A tryptophan sat on a helix of the target, offering a broad, flat ring at a site otherwise rich in tyrosines and loops. That target was a DUF4248 domain-containing protein from Bacteroides, and its partner was a 94-residue helical minibinder. Every structure and every verdict on binding here came from prediction, and none from measurement.

The target sequence was: MKYVEDYENIPGKEWPVRPYYKRELAEAYAPTISPASALNRLSKWMKLNLELDEALRHTGYKGSQKIFTSLQVELIFRYLGKP

The starting binder was: QVNIERFREFLEEQPPLQLRRILRRFVRERERGESPEYRRALRALQRLVFRNDRAGLRRFLDRMPPELARRRFLDLARFARRFLAEERRRRARQ

A model of the two together, with the target as the first chain:
């Protein structure tokens, strides 16, 4: 099937654990929707995963933050998977 | 009639790890007795999901022959709903 062959050799992207702007990471998770929608989706995922929500709370995470710390990024990747 | 757009929206609303878990379980349960074309399509889907290639996933779903798309997505959608329902019940017992 021709459509299957288009995807057989797609290389993977690297996502190191480091600080990311919240918008930057949200857009990486959801590049096909608007930045505002991507931010809302990431926020929803973070709240709906109760283990992640609790872990982030212990780091001092605030919903008003613009930047995730490396520790917060590590937690996000652990519970939601890398983008 | 299968609503491909609702299924696409469902997939797009899942975090990458959850989508990868669902697909890994689905592929494991569906490997035996399947045609080479179907297994190749499943592997392509796995690569797209592993890389979180949402644009590639959308194109993959749009280009799939209609009869194949209905069969693949209907099975995966039913499996995913069962998987998530089982997770909710498991959490409610804790």
């Amino acid at each position: 099937m021709k459509y299957v062959e288009d995807y057989e050799n797609i290389p993977g992207k690297e996502w190191p654990v480091r600080p990311y702007y919240k918008r930057e990471l949200a857009e990486a998770y959801a590049p096909t929707i608007s930045p505002a929608s991507a931010l809302n989706r990431l926020s929803k995922w973070m709240k709906l995963n109760l283990e992640l929500d609790e872990a982030l709370r212990h780091t001092g995470y605030k919903g008003s933050q613009k930047i995730f710390t490396s520790l917060q990024v590590e937690l996000i990747f652990r519970y939601l998977g890398k983008p | 009639q299968v609503n491909i757009e609702r299924f696409r929206e469902f997939l797009e609303e899942q975090p990458p790890l959850q989508l990868r878990r669902i697909l890994r379980r689905f592929v494991r349960e569906r490997e035996r007795g399947e045609s080479p074309e179907y297994r190749r399509a499943l592997r392509a889907l796995q690569r797209l999901v592993f890389r979180n290639d949402r644009a590639g996933l959308r194109r993959f779903l749009d280009r799939m022959p209609p009869e194949l798309a209905r069969r693949r997505f209907l099975d995966l959608a039913r499996f995913a709903r069962r998987f998530l329902a089982e997770e909710r019940r498991r959490r409610a017992r804790q």

Our tryptophan was target W45. Binder P15 and P16 lay against it, and binder L17 paired its backbone with target L80. Binder helix 3 met the target around Y7 and I10, while helix 4 reached target P31, Y7 and Y3. This design was the first reference, meaning the best so far, from which variants were made and against which they were judged.

L48I/N52A/A55H was likely a wash for predicted binding. On helix 3, isoleucine gave up the leucine's contact with target Y7. In the following loop, alanine stayed against target P83 but could not keep the asparagine's hydrogen bond to the target Y29 backbone. The histidine on helix 4 gained packing against target P31 and T32, so gains and losses may have cancelled. The reference stood.

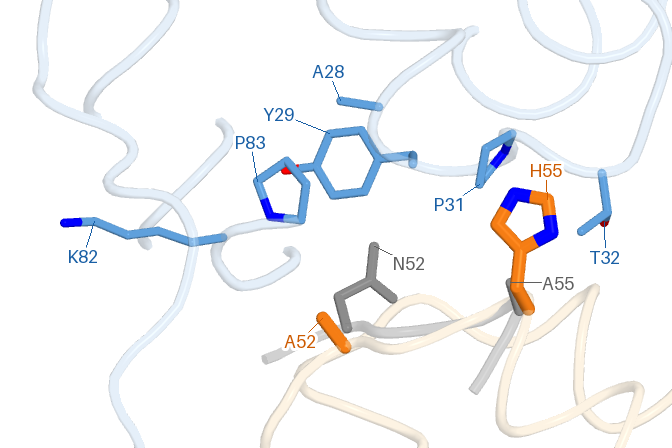
Binder N52A and A55H beside target Y29, P31, T32 and P83, with old side chains gray, new ones orange and target residues blue. Throughout, dashed lines are the polar contacts of just the one model drawn; some don't hold up in repeat predictions, and the text doesn't count them.

P15L/N52Y sharply reduced predicted engagement of the target. Binder P15 had rested on target W45 and L80, and binder N52 had reached target Y29 and P83, but the variant could not be placed reliably. Losing a rigid proline or crowding a loop with tyrosine could each have been responsible.

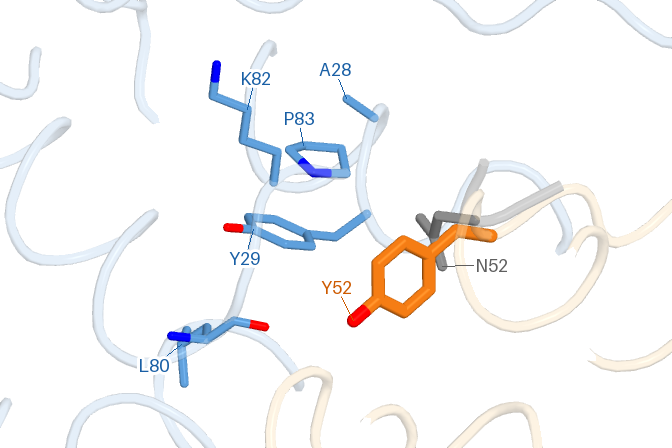
Binder N52Y, laid onto the earlier design's pose, near target Y29, K82 and P83.

Carrying L23I/N52G, the binder was predicted to bind better, and this became the reference. Position 23, in helix 2, made no lasting target contact either way. Glycine lost the hydrogen bond to target Y29 and only grazed P83, while binder P16 gained packing against target K82. A more flexible loop may have let the binder settle differently, though neither edit was tested alone.

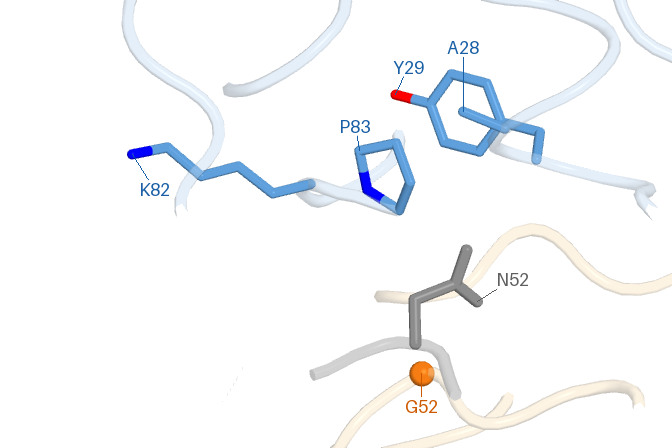
Binder N52G with target A28, Y29, K82 and P83.

R47Y/R54L/R58T was a predicted setback and was dropped. On helix 3, tyrosine spread across target Y7, E8 and I10, but sacrificed the arginine's salt bridge to E8. On helix 4, leucine merely brushed target Y29 and P31, where arginine had packed against P31, and threonine lost a faint touch on target T32 and I33. The added aromatic surface apparently did not repay those losses.

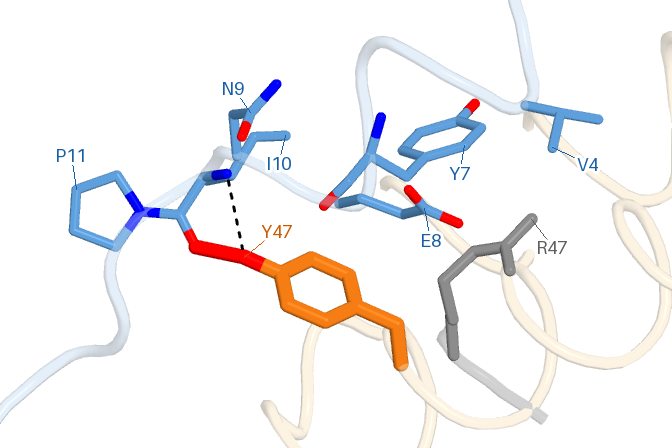
Binder R47Y among target Y7, E8 and I10.

With R20W/R51L/D53W, modelled engagement fell far below the reference. Binder R20, in helix 2, had donated a hydrogen bond to the target K82 backbone, and binder D53 had skimmed target Y7. Neither tryptophan found a steady partner. Leucine at 51 traded light contact with target Y7 and I10 for packing on G12. The lost hydrogen bond was one plausible cause, and the burden of two bulky rings another.

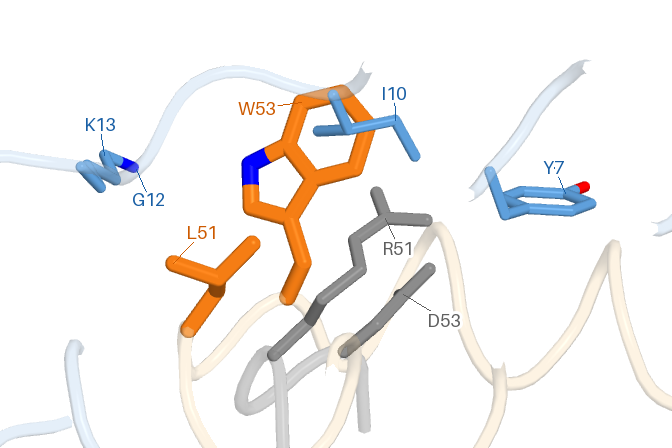
Binder R51L and D53W near target Y7, I10, G12 and K13.

Carrying E12R/R54P/R58G, the binder was expected to bind worse. Position 12, in helix 1, kept its backbone hydrogen bond to target R41, proline still met target P31, and glycine shed only marginal contacts with target T32 and I33. The contacts therefore explained little. Glycine and proline both alter backbone preferences, so helix 4 may have suffered, or the new arginine may have been repelled by target R41.

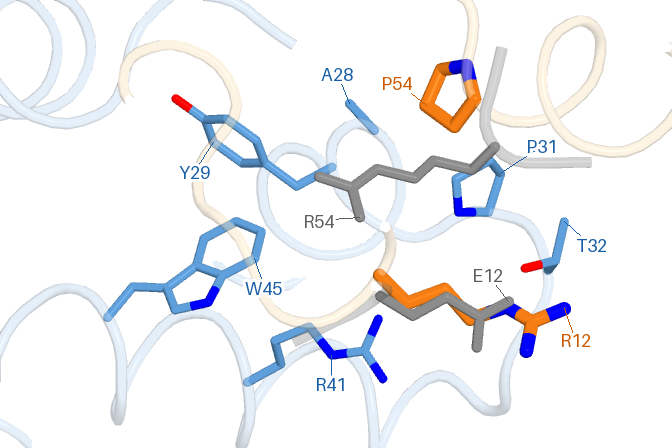
Binder R54P and E12R with target P31, T32, R41 and W45.

Q14W/P16I was likely a major setback, with no trustworthy model of the complex. Binder Q14 had only brushed target W45, whereas P16, at the start of helix 2, had nestled among target Y29, W45 and K82. Proline suits both the first turn of a helix and the face of an aromatic ring, which made its loss the stronger suspect.

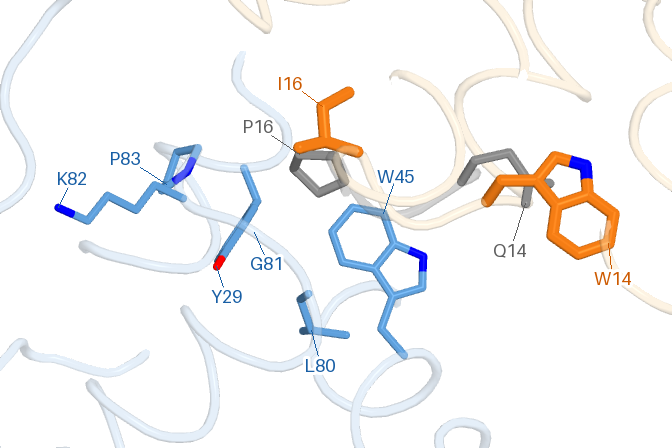
Binder P16I and Q14W, superimposed on the earlier pose, beside target Y29, W45 and K82.

L17S/R58M lowered computed engagement, despite adding contacts. Serine in helix 2 kept the backbone pairing and packing with target L80 and added hydrogen bonds to the target backbone at Y79 and L80. Methionine, like the arginine before it, hardly reached target T32. Elsewhere, the binder picked up target G81, M1 and V4. Perhaps leucine's hydrophobic bulk was worth more than polar bonds that must compete with water.

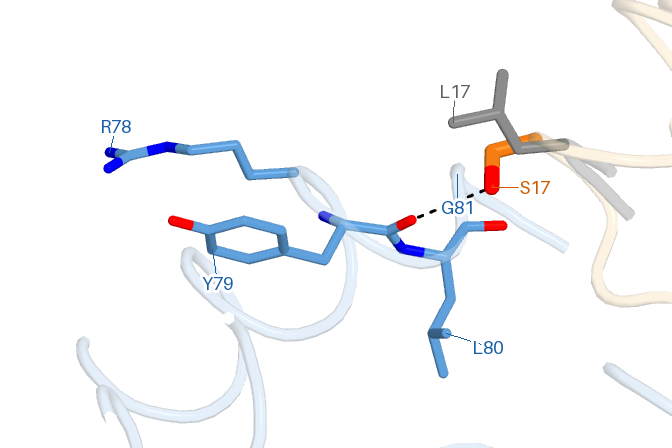
Binder L17S against target R78, Y79, L80 and G81.

With E12R/Q14R/P16A, the binder was predicted to bind far worse, and its position became uncertain. In the reference these residues had met target R41, W45, Y29 and K82. Small alanine fared no better at 16 than larger isoleucine had, suggesting a need for the proline ring itself, although the two added positive charges clouded that reading.

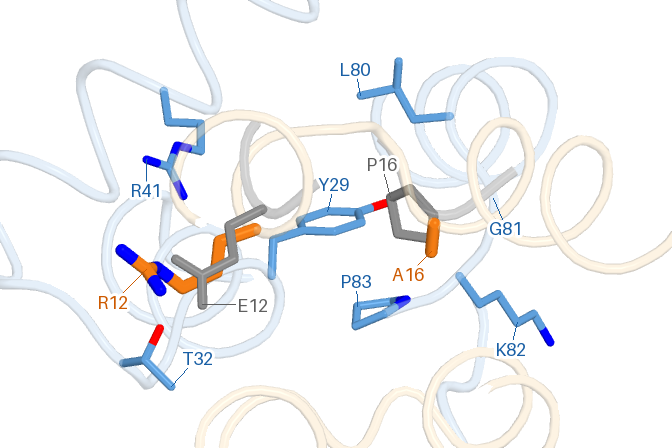
Binder P16A and E12R, placed on the earlier pose, near target Y29, R41 and K82.

I4L/L19I/G33H was likely a step backward. These positions, in helix 1, helix 2 and a loop, had no persistent contact with the target before or after, so the interface offered no explanation.

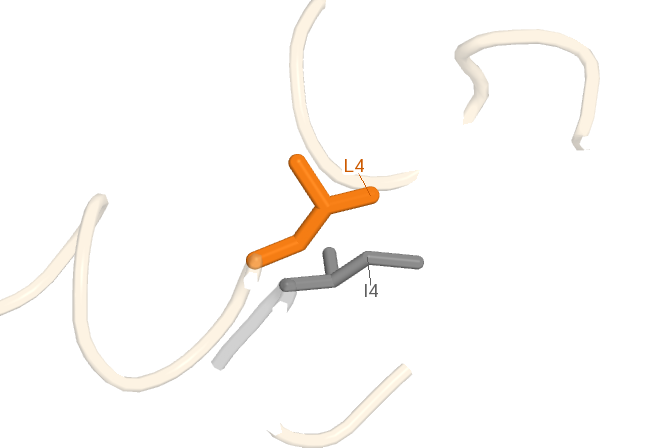
Binder I4L, with the old binder laid onto the new pose and no target residue close enough to draw.

I4T/Q46R/R72M improved predicted engagement and was carried forward, joining L23I/N52G in the reference. The edits lay in helices 1, 3 and 5, and neither the old nor the new side chains held on to the target. An indirect effect on the binder's fold was possible, but their contacts did not account for the gain.

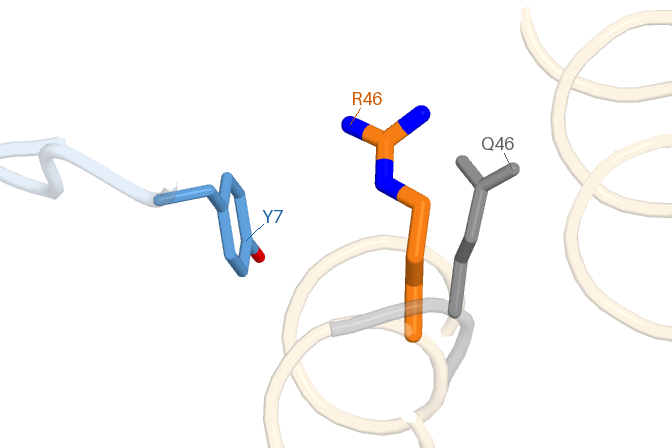
Binder Q46R and target Y7.

Carrying E12V/R58M, the binder was modelled to bind worse. In the new reference, binder E12 and R58 both hydrogen-bonded to target T32, with R58 also packing there. Valine lost its position's bond to T32 and the backbone bond to target R41, simply leaning on R41 instead. Methionine scarcely reached T32. Stripping away these polar links probably contributed.

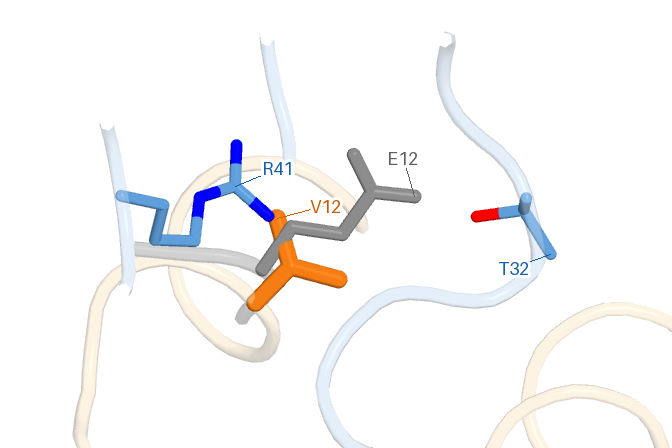
Binder E12V beside target T32 and R41.

A55V/R58V/L61V, all in helix 4, was a predicted improvement and became the reference. Where alanine had only grazed target T32, V55 packed against target P31. Binder V58 gave up the arginine's hydrogen bond but stayed against T32, and position 61 remained off the interface. Binder L17 also gained target Y79, and binder R51 gained target G12. Compact hydrophobic side chains seemed to suit this target loop, though the three edits shared the credit.

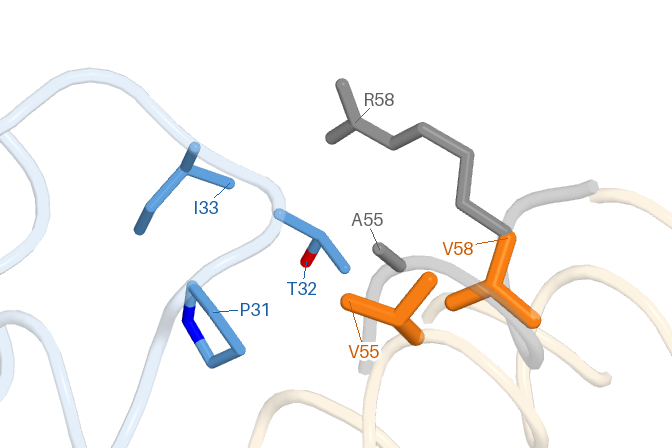
Binder R58V and A55V along target P31, T32 and I33.

P16T/V58T cut computed engagement drastically, leaving no dependable placement. Threonine is nearly valine's shape, so the edit facing target T32 was modest, if more polar. The likelier cause was again the removal of proline from among target Y29, W45 and K82.

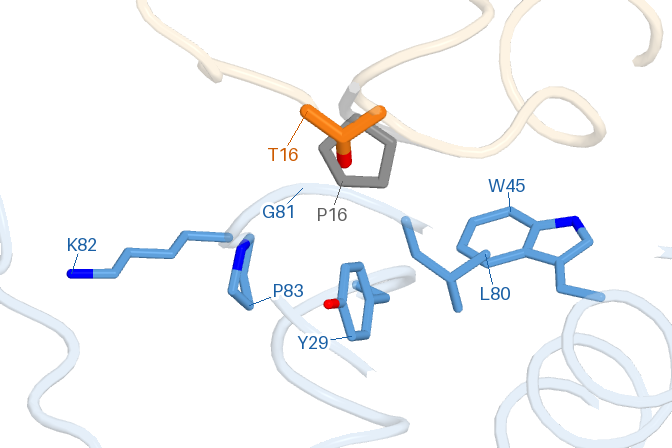
Binder P16T with target Y29, W45 and K82.

With R54M/D62R, the binder was expected to bind much like the reference, which stayed in place. Methionine lay against target P31 as arginine had, suggesting that a long side chain mattered more there than charge. Position 62, also in helix 4, stayed clear of the target, and binder M64 lost its contact with target Y3 at no evident cost.

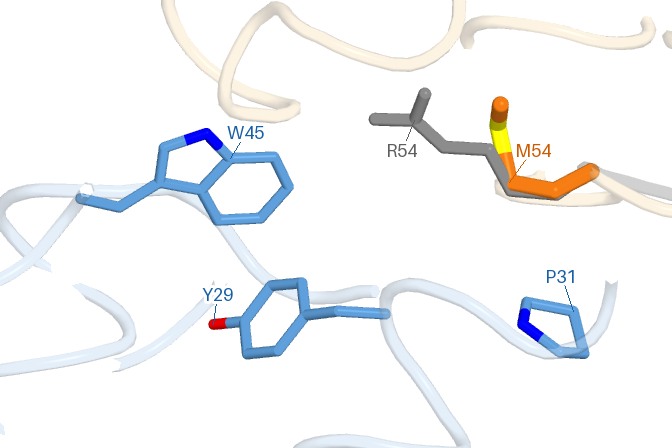
Binder R54M near target Y29, P31 and W45.

E13L/L17F was likely a setback. The backbone bonds from binder 13 to target W45 and from binder 17 to target L80 both survived. Phenylalanine still packed against L80 but lost leucine's contact with target Y79, and new contacts elsewhere, with target M1 and Y7, did not rescue the variant. Taken with the serine result, this suggested that leucine fitted best, although both had companion edits.

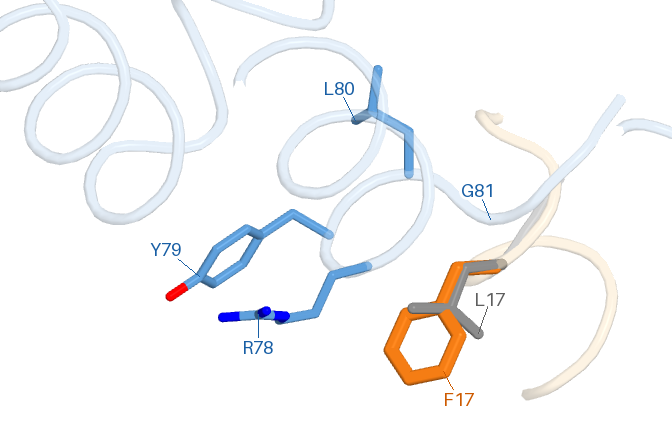
Binder L17F beside target Y79 and L80.

G33R/R51H/R54M left predicted engagement comparable to the reference and was not kept. Binder R51 had bonded to the target backbone at Y7 and I10 and packed against I10 and G12, and histidine retained only the bond to I10. Methionine again covered target P31, position 33 stayed away, and binder A44 lost target V4. This edge of the interface appeared to tolerate some thinning.

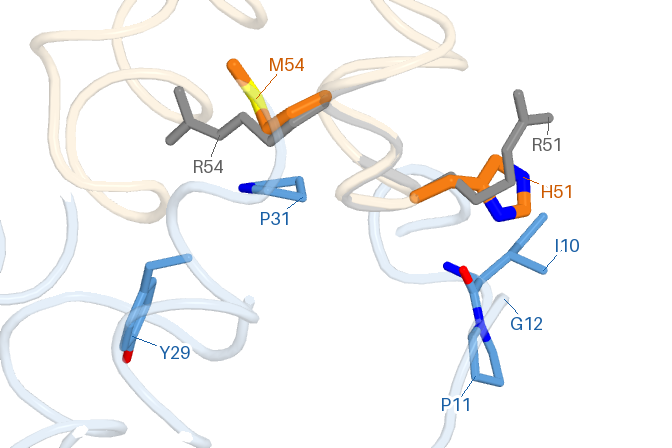
Binder R51H and R54M near target I10, G12 and P31, with the old binder laid onto the new pose.

Carrying P15F/P16N, the binder was predicted to bind far worse, with no convincing bound arrangement. Together the prolines had covered target W45, Y29, L80 and K82. An aromatic ring and a polar amide presumably could not reproduce their compact, stiff shape.

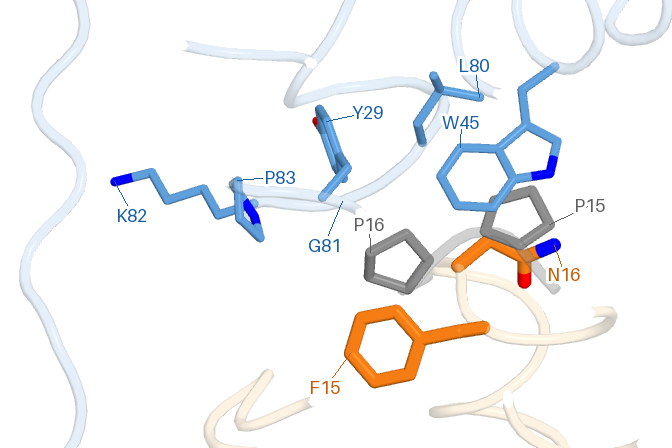
Binder P16N and P15F, overlaid on the earlier pose, with target Y29, W45, L80 and K82.

P15Y/F60W/R63I was likely a severe setback, and it too could not be positioned with confidence. It disturbed two patches at once: binder P15 had lain on target W45 and L80, while in helix 4, F60 had met target Y3 and Y7, and R63 had met Y3. The result matched the other variants lacking P15, so it said little about the helix 4 edits themselves.

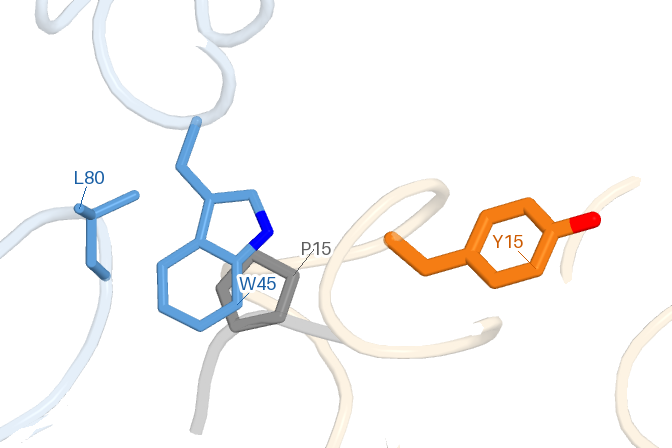
Binder P15Y, set onto the earlier pose, beside target W45 and L80.

The best design overall was thus the one that combined L23I/N52G, I4T/Q46R/R72M and A55V/R58V/L61V. It was predicted to bind far better than the start, with a confidently modelled interface.

Its sequence was: QVNTERFREFLEEQPPLQLRRIIRRFVRERERGESPEYRRALRALRRLVFRGDRVGLVRFVDRMPPELARRMFLDLARFARRFLAEERRRRARQ

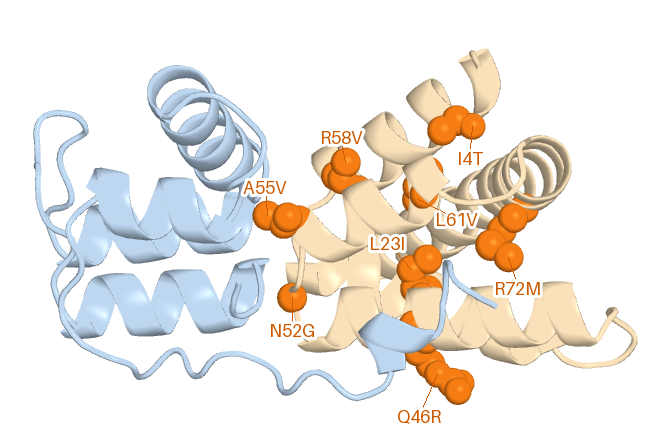
The whole final complex, with the target pale blue, the binder pale orange and side chains that differ from the start as orange spheres.

So what did this target want? Above all, the predictions favored binder P15 and P16, compact rings lying against target W45 and its neighbors. Every variant that replaced either fared far worse, although each carried other edits too. Beside them, the models favored leucine at binder 17, paired with the target L80 backbone and packed against Y79 and L80. Polar partners flanked this patch, with binder E12 reaching target T32 and R41, the backbone of binder E13 bonding to target W45, and binder R20 bonding to the backbone at the target's end.

At target P31 and T32, the predictions favored valines at binder 55 and 58 and a long side chain, arginine or methionine, at 54, with a small residue in the loop at 52. Along the target's opening stretch, the best design kept aromatic F60 against target Y3 and Y7 and positively charged R47 against target E8, while binder 51 appeared to accept either arginine or histidine as a hydrogen-bond donor.

The edits to avoid, on these predictions, were replacing either proline, putting serine or phenylalanine at 17, and exchanging the polar side chains at 12, 20 or 47 for hydrophobic or aromatic ones. Extra contacts alone did not ensure better predicted binding, and edits away from the interface moved it in both directions.